# A minibinder at the strands of an ATP-binding cassette domain

The target was an ATP-binding cassette domain-containing protein from Bacillales, possibly one domain of a longer chain. Its site consisted of largely hydrophobic strands bordered by helices and loops.

Target sequence: NGESRSHLQSDSWQKQLLYIPQHPYIFDDTLLNNIRFYHPAASHEETARAAASAGLSDLIRNLPGGIDGRIGEGGRALSGGQAQRVALARAFLGNRPILLLDEPTAHLDIETEYEIKETMKDLFENKLVFLATHRLHWMLEMDEIIVLDHGAVAEIGTHDELMAKQGVYAKLVKAQLGERT

Starting binder: MKEEFEEEKEKAFKEFSEKYSDKQFLIISEGKESLQEVLDILSKYKNKKFLNLFFYYLSEVIKYKKR

Predicted structure:
């Protein structure tokens, strides 16, 4: 019935969760409206602060009309890094306590990935975060690691605990180190 | 009718989010599981540490948001 179907849309928890996809969608609209899409009542000042936190100040300076300038199909085309920073700005603006991120830097060059990673670390502070990625460099930044193998959970623990177990995680880490050496 | 199921979901979310309010989890795999598949796997994990209902609910929310 309507109650079962509506529970996802009516739950107050949806307001506490933000999903950041691998390929964030950029609307044919202003930068302002793109950032505040999920929070349309946000002021210009709130939106501008979120944009600055996401590292969009250079884009804003160079965009005709600034934060009111148009992006997307009918406006300025964004690089992958800029599009990802828009998605991060949406997250800073909402300041939701639970974040779920799906391969957020997979399509970025290494320099941009590092810059986005630093922005993401600021975003993650004091939040519950689930980051799904193949970038093992995150292992040094995260509290707990969930290792999947053959369609099931193989291991859960800290980096040190999982290395000590010498299981699936340790093999993955050693394989990456062995490839370098 | 829906109130019991919705109450369990709200309780699971609240309990998990409060217990792990500032915990940052890394999810890794050599496989090519989509995020949806990852969440489905986690929702079926028998270790109560992750609260199966919490991940089931998260999986449902993500299906909705992918529109």

The 67-residue binder had three helices and one strand. That strand, residues 24 to 28, made backbone hydrogen bonds with target Val129 to Thr133 on one side and Asp143 to Leu148 on the other. Each variant was made from, and compared with, the template, meaning the best design so far. All structures and binding effects were computed, not measured, and may be mistaken.

## The helices and the central strand

The first variant combined Ser17Ala in helix 1 with Lys65Tyr and Lys66Phe in helix 3, and computed binding stayed about level. Binder Tyr65 removed a positive charge near target Arg96 and hydrogen-bonded to target Tyr38, while Phe66 settled against target Tyr19. Ala17 remained marginal, and binder Val61 lost target Leu17. Gains and losses may have cancelled, and the edits were dropped.

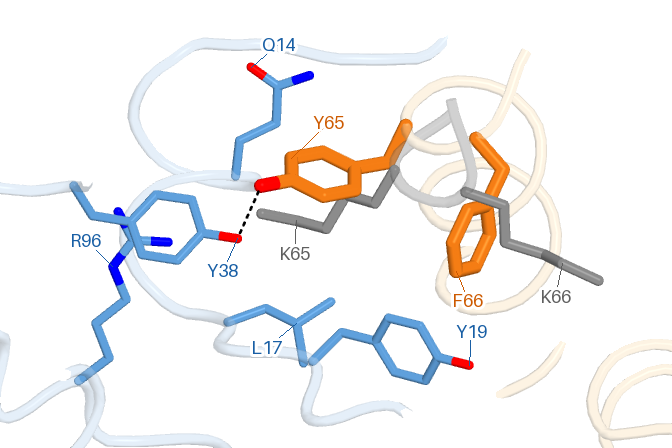
Lys65Tyr and Lys66Phe near target Tyr19, Tyr38 and Arg96, with old side chains gray, new ones orange and target residues blue. Each close-up shows one of several predicted models, with close polar atoms joined by dashes; the text follows the consensus of the predictions, so the two can differ.

Phe13Leu in helix 1, with Gln24Ile, Ile27Pro and Ile28Leu in the strand, was predicted to diminish binding greatly. The variant could not be placed reliably, so its contacts were unknown. Binder Ile27 had made backbone hydrogen bonds with target Leu131 and Thr133, and proline, lacking an amide hydrogen, probably disrupted that pairing. Isoleucine also could not replace the side-chain hydrogen bond from Gln24 to the backbone of target Phe124.

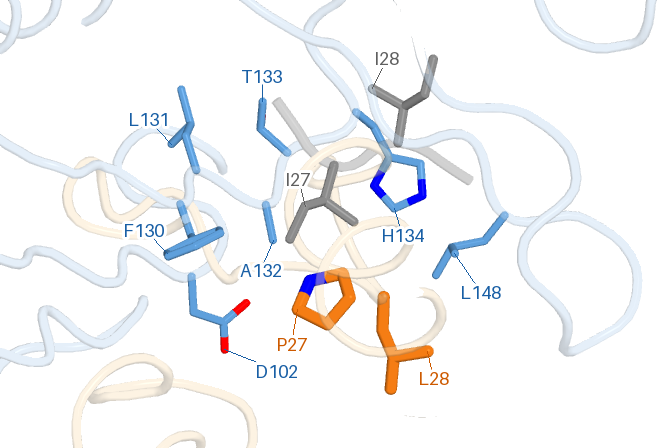
Ile27Pro and Ile28Leu, laid onto the template's pose, near target Phe130 to His134 and Leu148.

With Ile27Lys in the strand, Glu30Met in the following loop and Tyr64Arg in helix 3, computed binding went far down. Again, no dependable pose emerged. Binder Ile27 had sat among target Phe130, Ala132, Ile146 and Leu148, where burying a charge would probably be costly, though the other edits may have contributed.

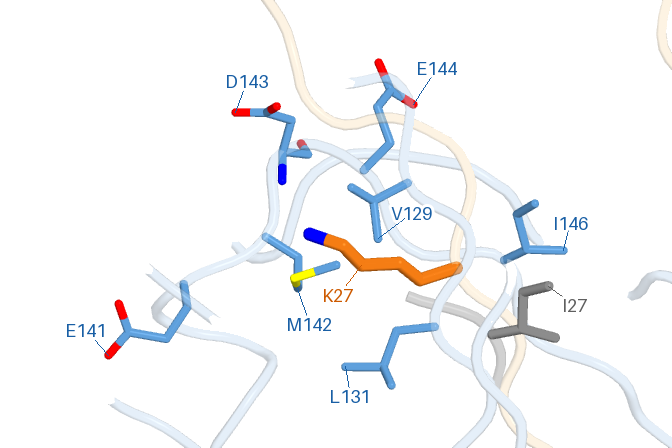
Ile27Lys, laid onto the template's pose, with target Val129, Leu131 and Ile146.

The next variant carried Phe5Asn, Ile27Tyr, Ser29Thr and Ile62Val, and the predicted effect was strongly negative. Its placement was uncertain. Tyrosine may have brought an unsatisfied hydroxyl into the nonpolar patch around binder position 27. However, Ser29 in the loop had touched target Leu148, and Ile62 in helix 3 had touched target Tyr19 and Leu100, so the cause was unresolved. Only Phe5 had lacked a steady partner.

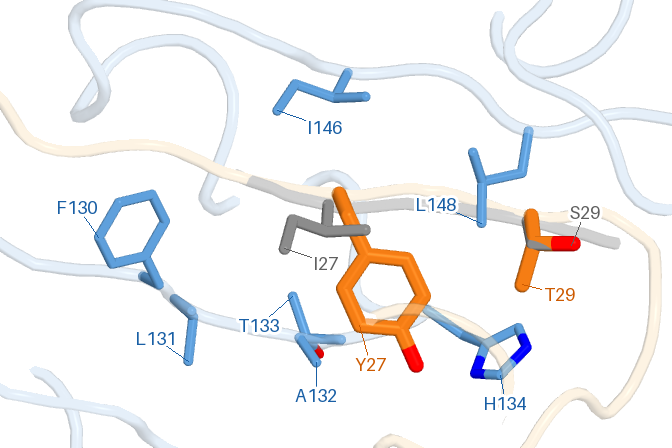
Ile27Tyr and Ser29Thr near target Phe130, His134 and Leu148.

## The strand and its flanking loops

Two loop edits, Asp22Gly and Gly31Glu, came with Lys65Tyr, and the modelled interaction got stronger. Binder Tyr65 lay against target Tyr19 and Tyr38, replacing a likely repulsion from Arg96 with aromatic contact. Gly22 loosened the contact with target Asn126, and Glu31 gave up a backbone hydrogen bond to target His134. Since Lys65Tyr had appeared earlier without a net gain, glycine's flexibility just before the strand may also have mattered. All three edits entered the template.

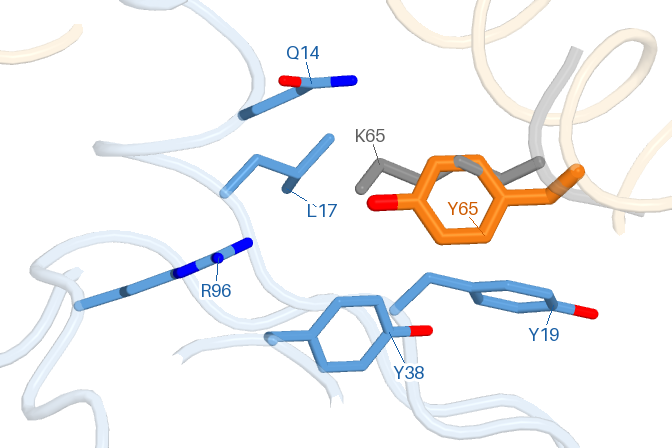
Lys65Tyr beside target Tyr19, Tyr38 and Arg96.

Gly22Phe and Glu31Thr in the loops, together with Phe25Met in the strand, were expected to hurt. Binder Phe22 reached target Asn126 and Lys127, and Thr31 stayed peripheral. Met25 kept its backbone pairing but lost target Leu128, while binder Lys23 lost target Asp143 and Glu144. Replacing glycine may have strained the entry to the strand, and the template was retained.

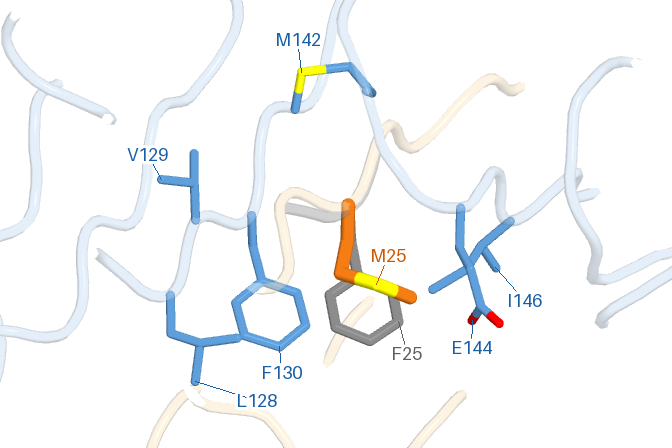
Phe25Met among target Leu128, Phe130, Glu144 and Ile146.

Leu26Ala, Ile27Phe and Ile28Leu in the strand, plus Val38Ser in helix 2, were predicted to boost binding. The backbone pairing held throughout. Binder Ala26 kept target Met139 and Met142 but released Leu131, Trp138 and Ile145, and Phe27 rested against target Phe130, Ala132 and Ile146. Leu28 exchanged target Ile145 and Val147 for His134, Met139 and Leu172, while Ser38 only grazed target Leu148. Redistributing hydrophobic bulk along the strand probably improved the fit, and the four edits were carried forward together.

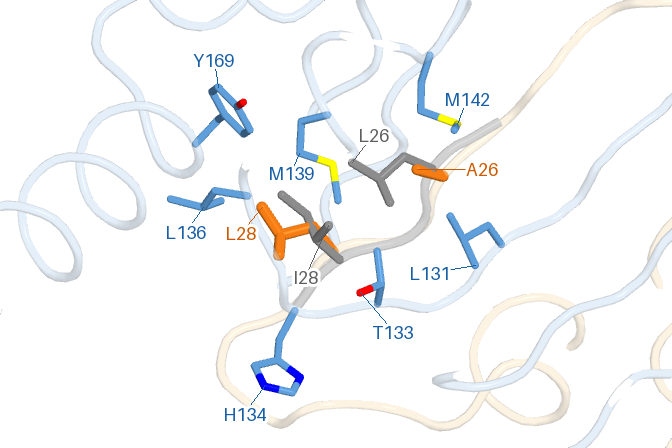
Leu26Ala and Ile28Leu near target His134, Met139, Met142 and Tyr169.

Pairing Tyr20Met in helix 1 with Phe25Met left computed binding essentially unchanged. Binder Met25 retained its backbone bonds and target Phe130 but lost Leu128, Glu144 and Ile146. Met20 drew closer to target Leu128, perhaps compensating. A ring at position 25 thus seemed dispensable in this setting, although neither edit was kept.

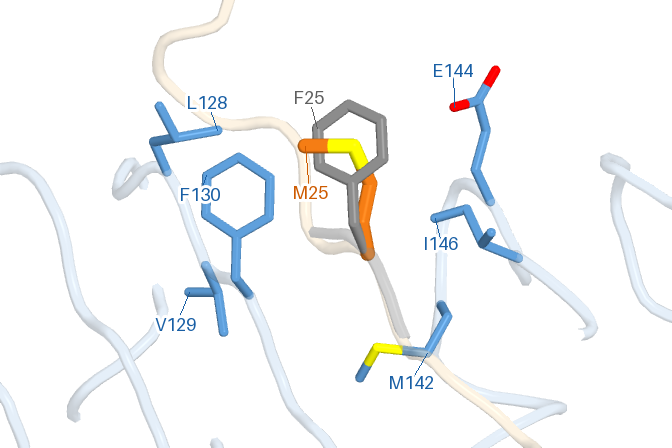
Phe25Met with target Leu128, Val129, Phe130 and Ile146.

## The hydrophobic faces of the helices and strand

One edit in each helix, Phe13Leu, Ser43Tyr and Tyr57Phe, made the modelled interaction weaker. Binder Phe13 had spanned target Trp13, Gln16 and Ile98, whereas the leucine met target Trp13 and Leu17. Phe57 joined that same pair, and Tyr43 found no lasting partner. Losing the ring's reach toward target Ile98 may have outweighed the new contacts.

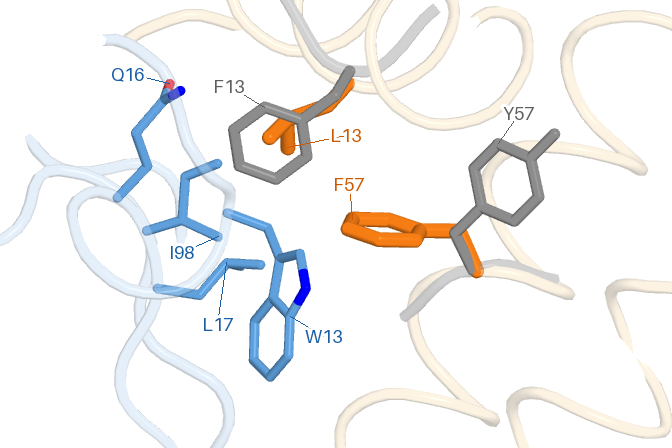
Phe13Leu and Tyr57Phe around target Trp13, Gln16, Leu17 and Ile98.

For Lys9Val in helix 1, Leu28Ala in the strand and Leu58Ile in helix 3, the predicted effect was negative. Each edit removed something: Val9 lost a hydrogen bond to target Ser10, Ala28 fell short of target His134, Leu136 and Leu172, and Ile58 lost target Phe130. Binder Phe27 also lost its backbone bond to target Thr133, suggesting that an underfilled pocket loosened this end of the strand.

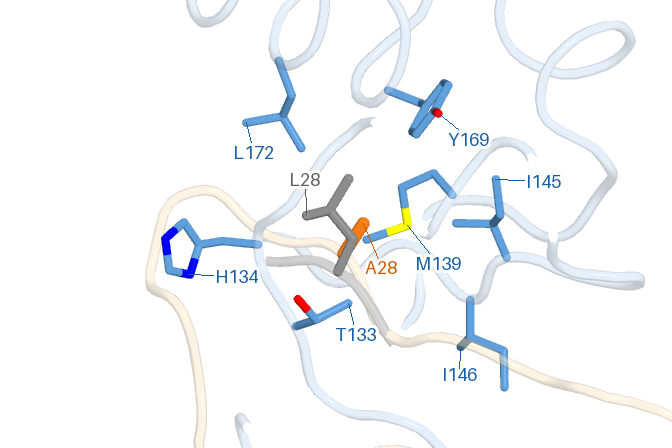
Leu28Ala facing target His134, Met139, Tyr169 and Leu172.

Gln24Asn and Phe27Pro, both in the strand, sent computed binding sharply down. There was no trustworthy pose to inspect. As before, proline probably interrupted pairing with target Leu131 and Thr133, and it also removed the ring beside target Phe130. The shorter asparagine might have failed to reach the backbone of target Phe124.

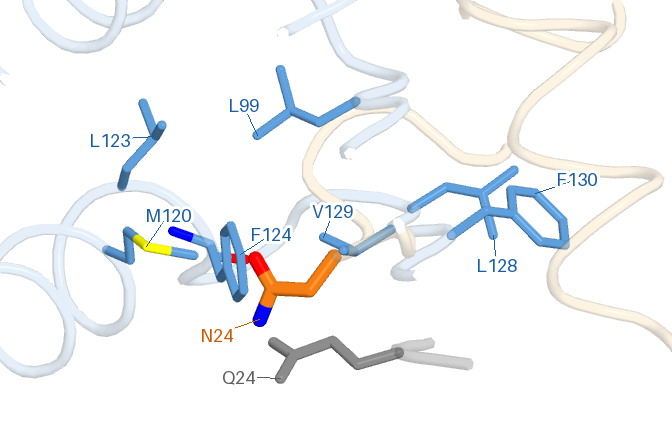
Gln24Asn, laid onto the template's pose, near target Phe124 and Val129.

Together, Phe13Tyr, Ser29Asn, Leu35Arg and Leu58Phe were expected to hurt badly. The binder's position became uncertain, leaving only the old contacts as clues. Leu35 in helix 2 had nestled among target Leu100, Leu101, Asp102, Phe130 and Ala132. Despite the aspartate, that pocket was mostly nonpolar and probably ill suited to arginine. Phe58 could also have crowded target Leu100 and Phe130. The template stayed as it was.

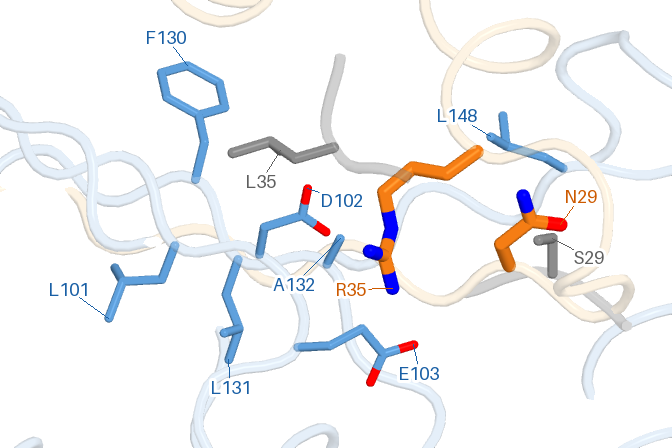
Leu35Arg and Ser29Asn, laid onto the template's pose, near target Asp102, Phe130 and Leu148.

## Helix 1 and its neighbours

After Glu6Lys in helix 1 and Phe54Met in helix 3, computed binding went up. The edited residues' own contacts did not explain this: Lys6 merely brushed target Ser12, and Met54 lost target Phe130. Elsewhere, binder Glu10, Ser17 and Tyr20 gained contacts with target Ser12, Pro97 and Leu128, respectively, so helix 1 may have seated more closely. This variant became the template.

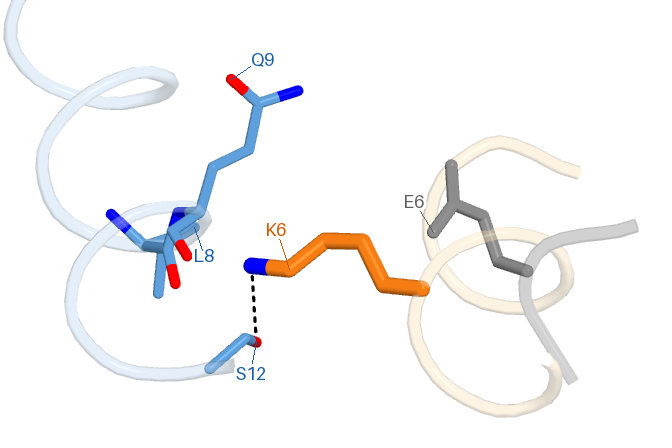
Glu6Lys near target Leu8, Gln9 and Ser12, with the old binder laid onto the new pose.

Ser17Val in helix 1, Gly22Tyr in the loop and Ala26Tyr in the strand made the modelled interaction much weaker. Binder Tyr26 gained contacts, including target Trp138 and hydrogen bonds to the backbone of target Thr133 and Arg135. Yet Val17 withdrew from target Pro97, Tyr22 lost glycine's backbone bond to target Lys127, and binder Ser21 lost its bond to target Asn126. The added bulk may have displaced neighbouring parts of the binder, which would explain why richer local contacts did not help.

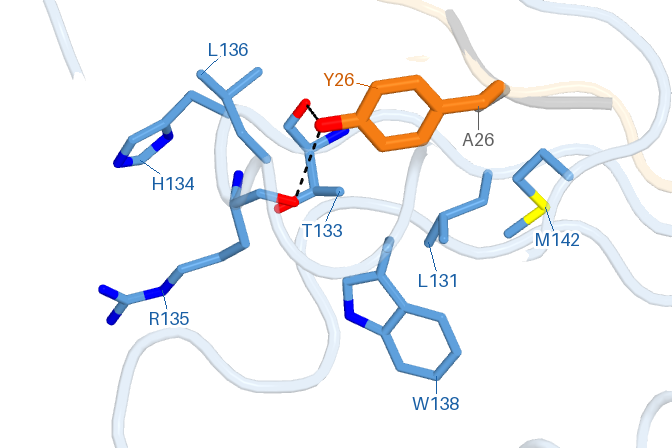
Ala26Tyr among target Thr133, Arg135, Trp138 and Met142.

Lys6Phe and Glu10Leu in helix 1, with Ser34Ala just before helix 2, were predicted to diminish binding severely. The pose shifted: Leu10 met target Trp13 instead of Ser12, while Phe6 and Ala34 had no steady partners. The strand gained some contacts, but binder Ser17 lost target Pro97 and Ile98, and Tyr20 lost target Leu128. The hydrophobic replacements may have drawn helix 1 out of place, and they were not kept.

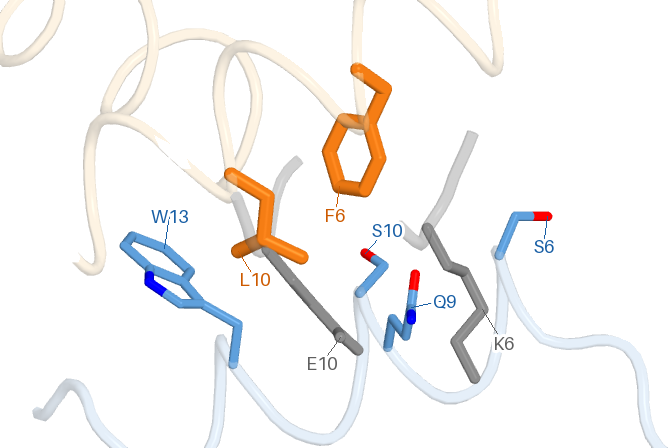
Lys6Phe and Glu10Leu near target Gln9, Ser10 and Trp13, with the old binder laid onto the new pose.

## The whole interface

The best design carried Glu6Lys, Asp22Gly, Leu26Ala, Ile27Phe, Ile28Leu, Gly31Glu, Val38Ser, Phe54Met and Lys65Tyr. Its predicted binding was far stronger than the starting binder's, and its interface was modelled with confidence.

Final binder: MKEEFKEEKEKAFKEFSEKYSGKQFAFLSEEKESLQESLDILSKYKNKKFLNLMFYYLSEVIKYYKR

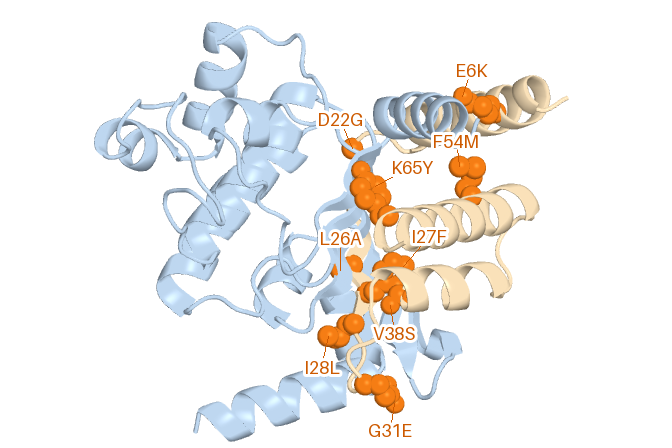
The final complex, with the target pale blue, the binder pale orange and side chains that differ from the start as orange spheres.

The predictions favored a binder strand paired with the target along both edges. Its preferred side chains were a hydrogen-bonding glutamine at 24, a hydrophobic residue at 25, a small one at 26, a nonpolar one such as phenylalanine at 27, and a leucine at 28 reaching target Leu136, Tyr169 and Leu172. Around the strand, they favored binder Gly22 in the loop, Phe13 against target Trp13, Leu35 and Leu58 over target Leu100 and Phe130, and Tyr65 beside target Tyr19 and Tyr38.

Because edits always came in groups, these preferences remained inferences. With that caution, the predictions argued against proline, charge or a hydroxyl at binder position 27, arginine at 35, large rings at 22 and 26, alanine at 28, and hydrophobic replacements at 6 and 10.